Q: The target is an OmpH family outer membrane protein from unclassified Thiomonas.

Target sequence: MAHSPLPSSLVPENAKARGLPALARALRQALRPLLCAAMLGSAGLAQAAGAPARIGYIDIERVLQESAPARQEAQQLRQEFLPRSQKIKAMEQDLAAQRAKLQDNSLVMSEDQRITARTRITELAQHIQDAKQAFNEDLDTQRSADIQSLLKRARLVVKRIAAQRHLDAVFQSAVYIDPKLDLTNTVIQALAQPGAGKDAKP

Starting minibinder: MKRKELRSGDLRVVFEKDDDGKIKITFYYKDDDGNEKTLTYEGDDADDSVIDSAYMDFQLLNPFAFLSYKEFKRLARR

Predicted structure:
């Protein structure tokens, strides 16, 4: 999902509806002004057309894995949810013990005892499954909120670095990037500073 | 025996499946103090309970990894 590539599925097959499909025209129209501006240079951007764009790259997954605030948020999330995970694990151990007890003792149990044991096992298994689903739902909700907060902080740091270095754009995805353009370590180090990327006031 | 490995941050996950359908999921990770730790789940690939429990711990060990339950389950079973 979040690591998943942005779909290249935006390569549109509808481009052939009119010989020059609306999407192909839109892309050509967007690319043609950029290409024409680059080629003609004199169309009001002569100074900018001769200068190469300054770009950067950031590996956002590394920022979310390695930055200090990300590690702190991950630790807090684990501490908050670990007791629920341990409780579910204890219920699973209880279920396994009840199943083993039924298997080992069935020859000395009455029919009523076997029915009662199977009912308890079925009910416990359902409770465990419900607890796992609730755990995953709650964790997904909190994780998504934490990721958005971390991304907001990272964007503020990236914006500051881009301003300092006069960058025109910073990309999150590239087929290839020259390591000199890679800002990831710089952003991670900047996020280690207290208060970095935080909005100091409402 | 089929073996797959995935790495995300400090977490390394090894998926193993033998010819009988027995699966083993092993997490190699660092705890909050930096100590290297191992956590192992074993079971039958027909039993989602093992995979569900492993995925719960995967999310706790690396909350900000971009790997869905469906993808995790596929790795465990393939």
């Amino acid at each position: 999902m979040a690591h998943s590539p942005l779909p290249s599925s935006l390569v549109p097959e509808n481009a052939k509806a009119r010989g020059l499909p609306a999407l192909a025209r839109a892309l050509r129209q967007a690319l043609r002004p950029l290409l024409c501006a680059a080629m003609l240079g004199s169309a009001g951007l002569a100074q900018a057309a001769g200068a190469p764009a300054r770009i950067g790259y950031i590996d956002i997954e590394r920022v979310l894995q390695e930055s200090a605030p990300a590690r702190q948020e991950a630790q807090q999330l684990r501490q908050e949810f670990l007791p629920r995970s341990q409780k579910i694990k204890a219920m699973e151990q209880d279920l396994a013990a009840q199943r083993a007890k039924l298997q080992d003792n069935s020859l000395v149990m009455s029919e009523d005892q076997r029915i009662t044991a199977r009912t308890r096992i079925t009910e416990l298994a359902q409770h465990i499954q419900d607890a796992k689903q609730a755990f995953n739902e709650d964790l997904d909700t909190q994780r998504s909120a934490d990721i958005q907060s971390l991304l907001k902080r990272a964007r503020l740091v990236v914006k500051r670095i881009a301003a300092q270095r006069h960058l025109d754009a910073v990309f999150q995805s590239a087929v290839y990037i020259d390591p000199k353009l890679d800002l990831t370590n710089t952003v991670i180090q900047a996020l280690a500073q207290p208060g970095a990327g935080k909005d100091a006031k409402p | 025996m089929k073996r797959k490995e995935l790495r995300s941050g400090d977490l390394r996950v090894v998926f193993e499946k033998d010819d009988d359908g027995k699966i083993k999921i092993t997490f190699y990770y660092k705890d909050d103090d930096g100590n290297e730790k191992t956590l192992t789940y074993e079971g039958d690939d027909a039993d989602d309970s093992v995979i569900d429990s492993a995925y719960m711990d995967f999310q706790l060990l690396n909350p900000f990894a971009f790997l869905s339950y469906k993808e995790f389950k596929r790795l465990a079973r393939r």

A: Every structure and binding outcome discussed here is a computational prediction, not a measurement.

Q: Hypothetically, would Leu61Glu make this binder worse at binding the target or better?

A: Neither, by prediction. At this position in the binder's first helix, both side chains only graze target Arg78, and the new negative charge forms no salt bridge with it. The pose shifts, trading some neighboring contacts for others. The starting design remains the running best.

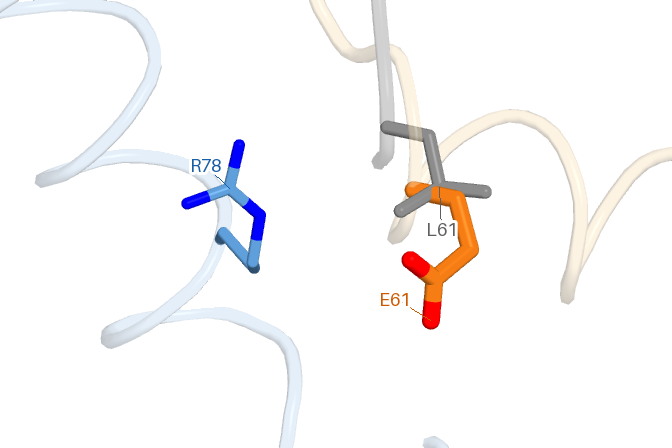
Leu61Glu beside target Arg78, with the old side chain gray, the new one orange and target residues blue. In every panel, a dashed line is a polar contact in that particular model; the description keeps to bonds found in a majority of the models.

Q: Verdict on Phe66Leu?

A: Predicted to be beneficial. In the loop after that helix, phenylalanine rests against target Glu61 and Leu64. Leucine keeps Leu64 and exchanges the charged Glu61 for nonpolar Ile147, probably a better match for a hydrophobic side chain. This candidate becomes the running best.

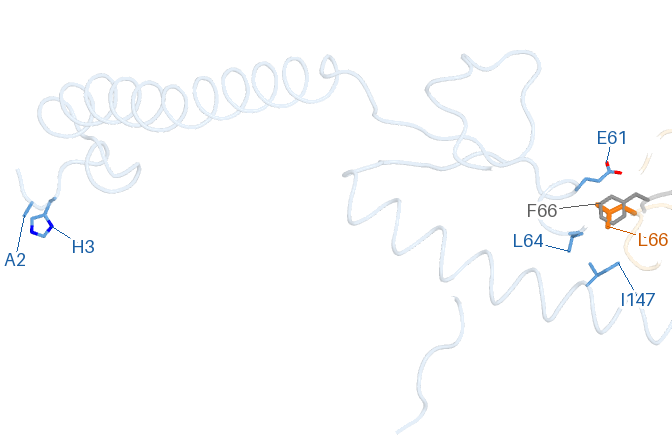
Phe66Leu with target Glu61, Leu64 and Ile147.

Q: Does Leu66Pro do anything to predicted binding?

A: Yes, it weakens it. Proline loses target Leu64 and Ile147 and lies against Glu61 instead, while the pose shifts. Its short ring probably cannot reach the hydrophobic patch, and may constrain the loop. Leucine stays.

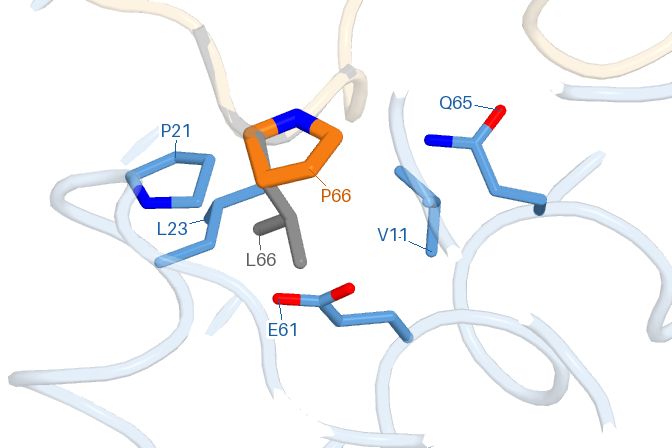
Leu66Pro near target Glu61 and Gln65, with the old binder laid onto the new pose.

Q: Does Phe58Tyr reduce the binder's predicted affinity?

A: Yes, it reduces it. Neither ring at this helix position makes lasting contact with the target, so the contacts offer no explanation. Phenylalanine is kept.

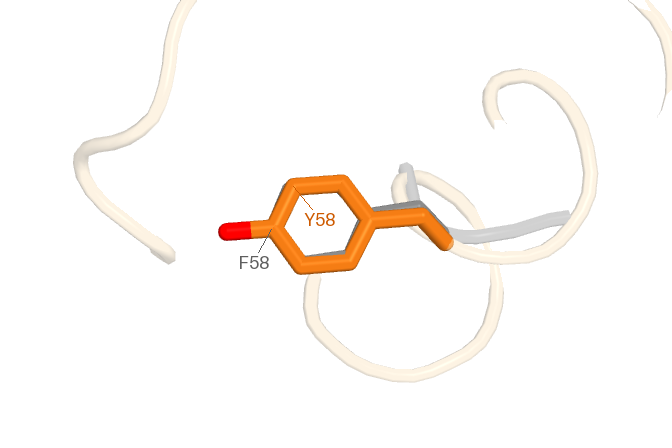
Phe58Tyr, with no target residue close enough to draw.

Q: Is the candidate with both Gln59Gly and Phe64Arg expected to bind more tightly than the running best?

A: Yes, more tightly, and both mutations carry forward. In the helix, glutamine hydrogen-bonded to target Asn136 and the Asp140 backbone and lay against Leu139 and Arg143; glycine hardly meets the target. In the loop, arginine keeps only target Ala70 and Ala74 from phenylalanine's broad pocket. Meanwhile, binder Leu60 and Pro63 gain contacts with target Arg78, and binder Tyr69 with target Asn136. This comparison alone cannot credit either mutation.

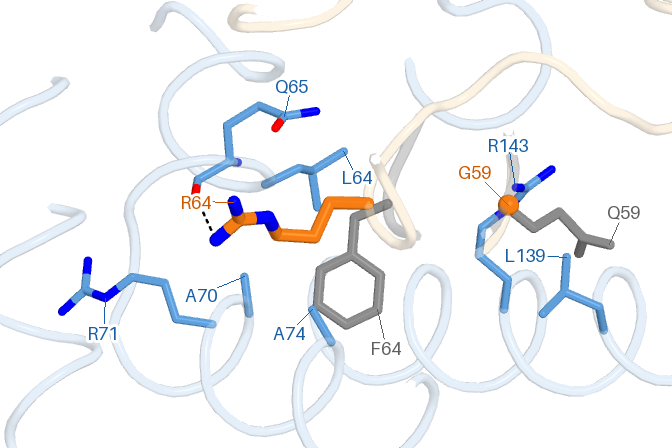
Gln59Gly and Phe64Arg near target Ala70, Ala74, Leu139 and Arg143, with the old binder laid onto the new pose.

Q: Would Ser53Asn make binding worse or better?

A: Neither, in the model. Both small polar residues hydrogen-bond from the helix to target Lys132, so they seem to do the same job. Elsewhere, some hydrogen bonds appear and some packing is lost. Serine stays.

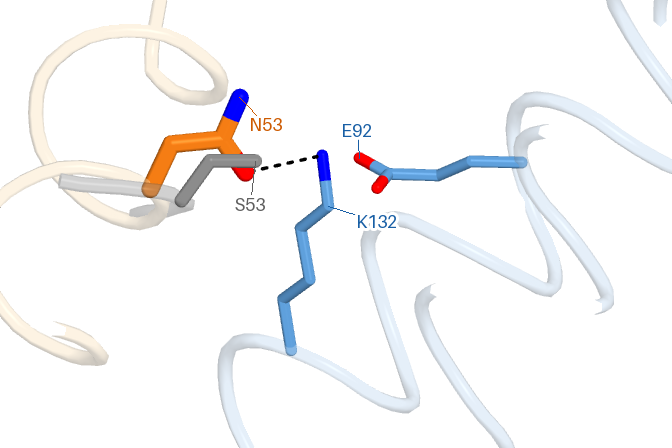
Ser53Asn with target Glu92 and Lys132.

Q: What is the verdict on Arg64Phe?

A: Beneficial, as computed, giving a new running best. Arginine reached only target Ala70 and Ala74; the restored ring also meets target Leu64, Glu73, Asp146, Ile147 and Leu150. This largely nonpolar pocket appears to prefer an aromatic ring to a charge.

The candidate also differs from the earlier Phe66Leu design only by Gln59Gly, which isolates glycine as helpful. Removing that side chain may let the binder settle better against the target.

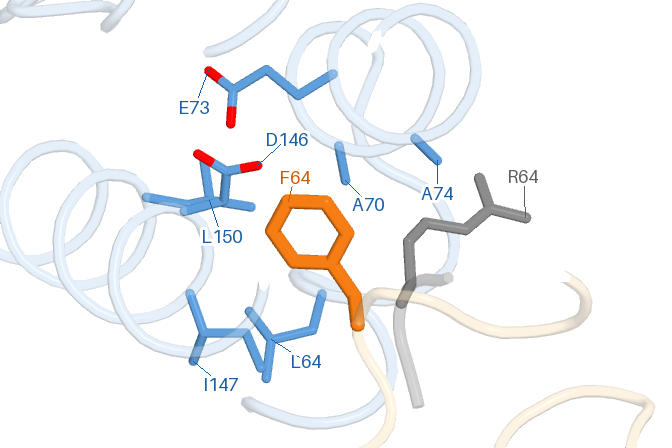
Arg64Phe among target Leu64, Ala70, Ala74, Ile147 and Leu150.

Q: Does Leu61Pro affect binding at all?

A: Yes, it is predicted to weaken it greatly. Leucine's backbone hydrogen-bonds to target Arg78, whereas the proline candidate cannot be placed reliably on the target. Proline lacks a backbone NH and probably distorts the end of the helix. It is not kept.

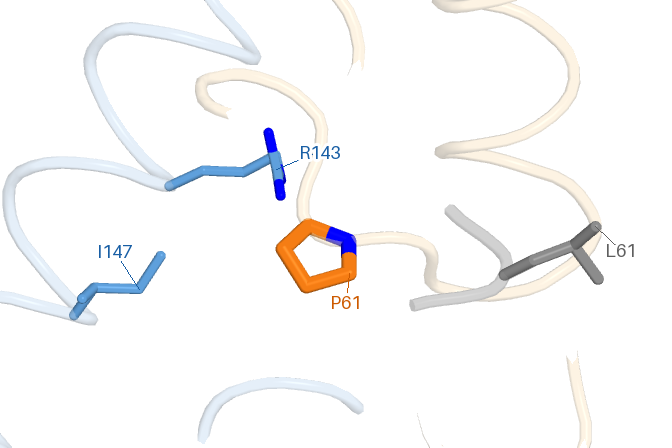
Leu61Pro near target Arg143 and Ile147, with the variant laid onto the earlier design's pose.

Q: Does Val50Ser lower the modelled affinity?

A: No, it leaves it about as is. Neither residue at this helix position engages the target consistently, which may explain the tolerance, although neighboring binder Ser49 loses its backbone hydrogen bond to target Gln129. Valine stays.

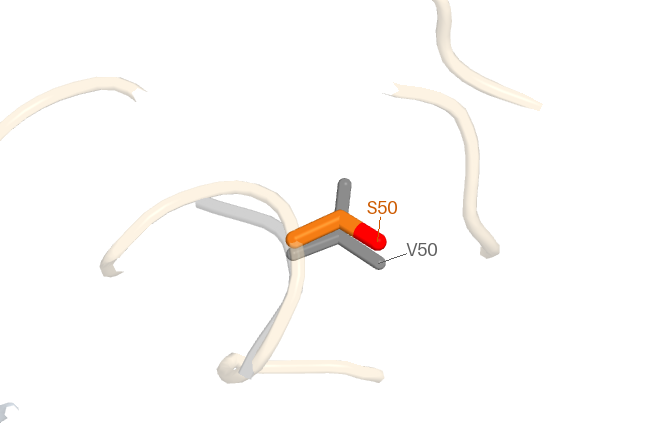
Val50Ser, with the old binder laid onto the new pose and no target residue close enough to draw.

Q: Is the Phe64Tyr candidate predicted to bind more tightly than the running best?

A: No, less tightly. Tyrosine retains target Leu64, Ala70 and Ala74 but loses Glu73, Asp146, Ile147 and Leu150. Its hydroxyl may be too bulky or polar for the pocket, consistent with arginine also trailing phenylalanine. The running best is unchanged.

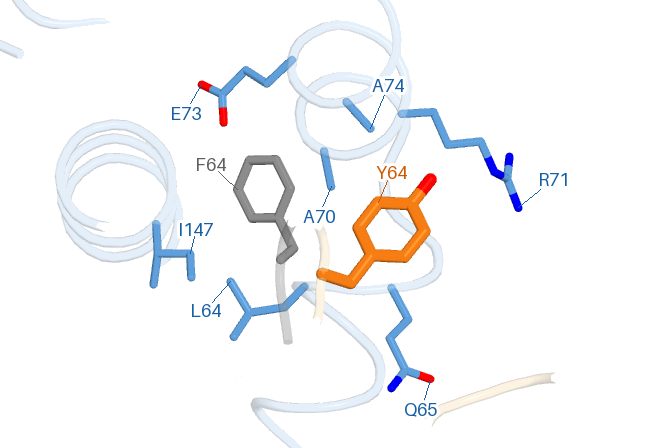
Phe64Tyr among target Leu64, Ala70, Glu73, Ala74 and Ile147.

Q: Hypothetically, would Phe58Ala be worse for binding or better?

A: Worse, the prediction says. Phenylalanine only brushes target Arg143, and alanine has no persistent contact. Along the helix, binder Ser49 and Met56 lose contacts with target Lys132, though binder Leu60 gains packing. Since tyrosine also fared worse, Phe58 may support the binder's own fold. It stays.

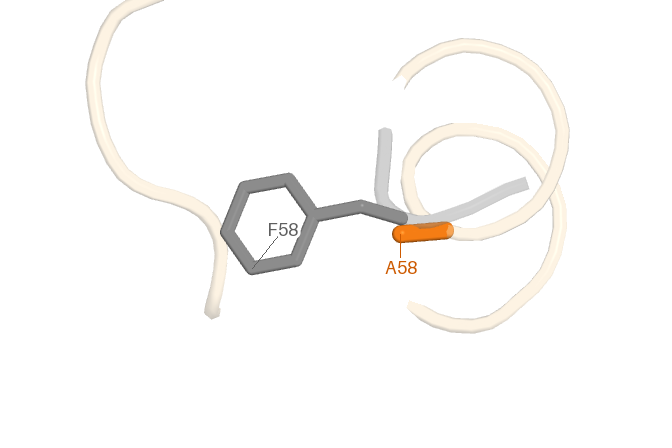
Phe58Ala, with the old binder laid onto the new pose and no target residue close enough to draw.

Q: Verdict on Tyr55Ile together with Pro63Gln?

A: Strongly detrimental, by prediction. In the helix, tyrosine lay against target Asn136 and Asp140 and hydrogen-bonded to Asp140 and Arg143; isoleucine, lacking the ring and hydroxyl, merely skims Asn136. In the loop, proline nestled against target Ala74, Leu77 and Arg78, its backbone bonding to Arg143. Glutamine keeps Ala74 and hydrogen-bonds to Arg78 but loses the rest. The pose shifts. Either mutation could be responsible, and neither is kept.

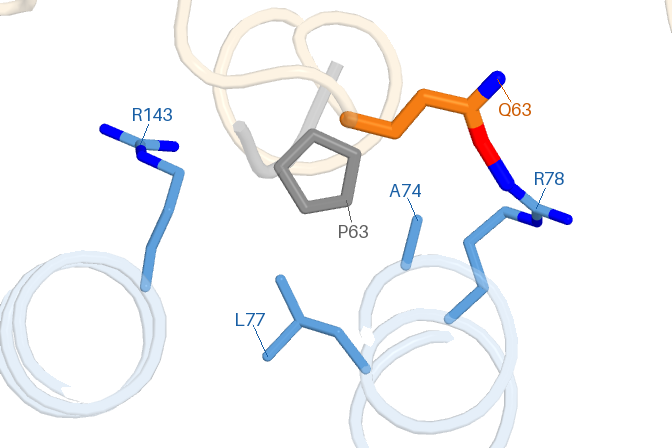
Pro63Gln with target Ala74, Leu77, Arg78 and Arg143.

Q: Does Met56Arg do anything to computed binding?

A: Yes, it weakens it. Methionine extends from the helix to target Ser85, Ile88, Lys132 and Phe135. Arginine gains a salt bridge with target Glu92, but gives up Ile88 and Lys132 and brings its positive charge close to Lys89. Repulsion and lost packing probably outweigh the bridge. Methionine stays.

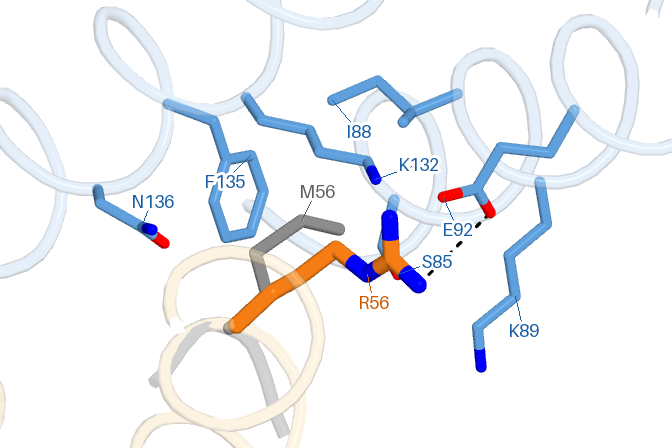
Met56Arg among target Ile88, Lys89, Glu92, Lys132 and Phe135.

Q: Is Leu67Gly expected to reduce affinity?

A: Yes, it reduces it. Both residues bond to target Arg143 through the loop's backbone, so the direct contact does not explain the drop. Glycine may loosen the loop, as binder Phe64 loses touch with target Ala74. Leucine is retained.

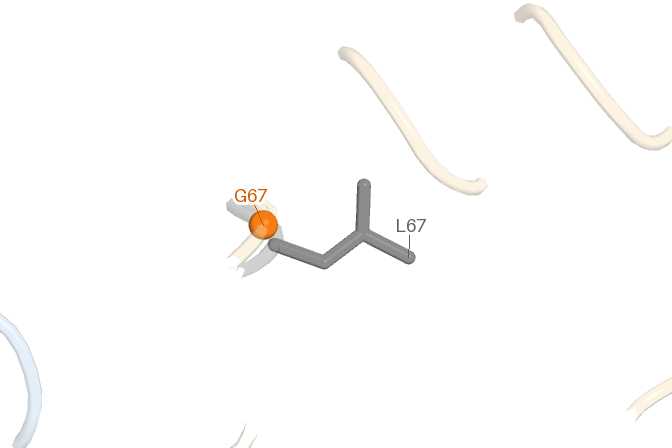
Leu67Gly, with no target residue close enough to draw.

Q: Does the Asn62Asp candidate bind more tightly than the running best in the model?

A: No, less tightly. At the start of the loop, asparagine hydrogen-bonds to target Gln65. Aspartate loses that bond and only just reaches target Arg143, while binder Leu61 loses its bond to target Arg78. The amide, which can donate hydrogen bonds as well as accept them, seems better suited here and stays.

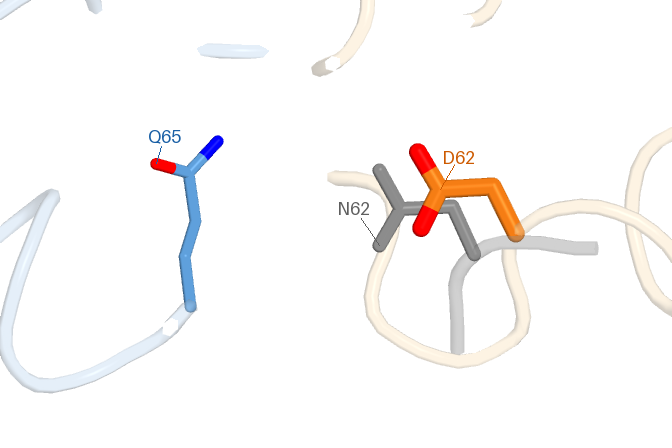
Asn62Asp beside target Gln65.

Q: Would Leu61Gly make this binder worse at binding or better?

A: Much worse, according to the prediction, so leucine stays. The backbone hydrogen bond to target Arg78 fades to a faint touch, and binder Asn62 loses its bond to target Gln65. Leucine and the previously tolerated glutamate both favor helices, while glycine and proline do not, so this position probably matters for backbone shape.

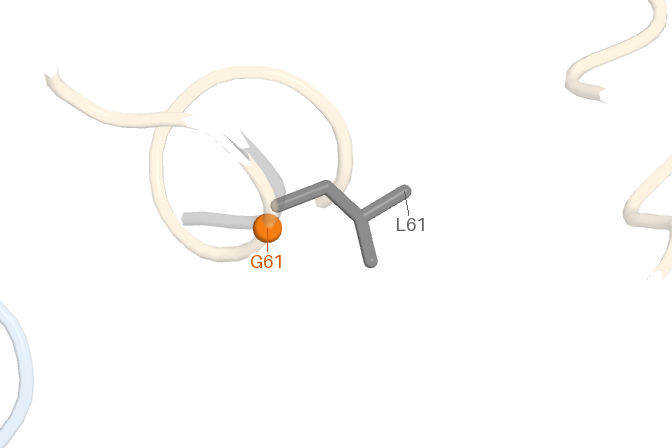
Leu61Gly, with the old binder laid onto the new pose and no target residue close enough to draw.

Q: Which design is best overall?

A: The one carrying Gln59Gly and Phe66Leu, with Phe64 restored. It is predicted to bind far better than the start, with a confidently modelled interface.

Final sequence: MKRKELRSGDLRVVFEKDDDGKIKITFYYKDDDGNEKTLTYEGDDADDSVIDSAYMDFGLLNPFALLSYKEFKRLARR

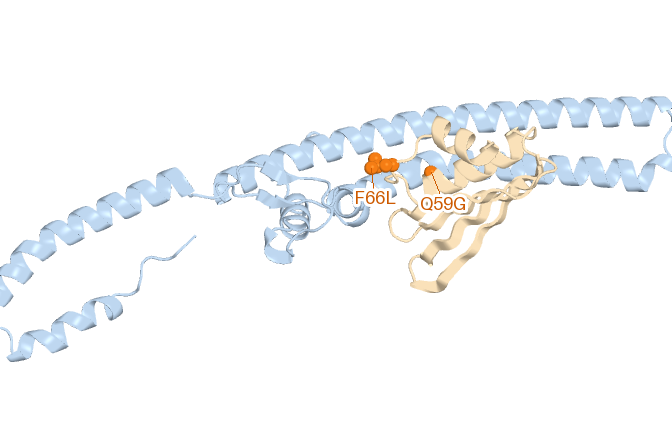
The whole final complex, with the target pale blue, the binder pale orange and side chains that differ from the start as orange spheres.

Q: What does this target want from a binder?

A: The predictions favor nonpolar side chains fitted to its helices: binder Phe64 in the pocket around target Ala70, Ala74, Ile147 and Leu150, binder Leu66 against target Leu64 and Ile147, and binder Met56 against target Ile88 and Phe135.

Around these, they favor polar contacts: an amide at binder position 62 for target Gln65, serine or asparagine at 53 for target Lys132, and backbone bonds to target Arg78 and Arg143. Binder Tyr55 and Pro63 are worth keeping, though they were only changed together.

Shape appears to matter too. In the binder, the predictions favor glycine over glutamine at 59, a helix-forming residue at 61, and phenylalanine at 58 and leucine at 67 despite their minimal side-chain contact with the target. They disfavor proline or glycine at 61, arginine or tyrosine at 64, proline at 66, aspartate at 62, and arginine at 56, where its charge approaches target Lys89.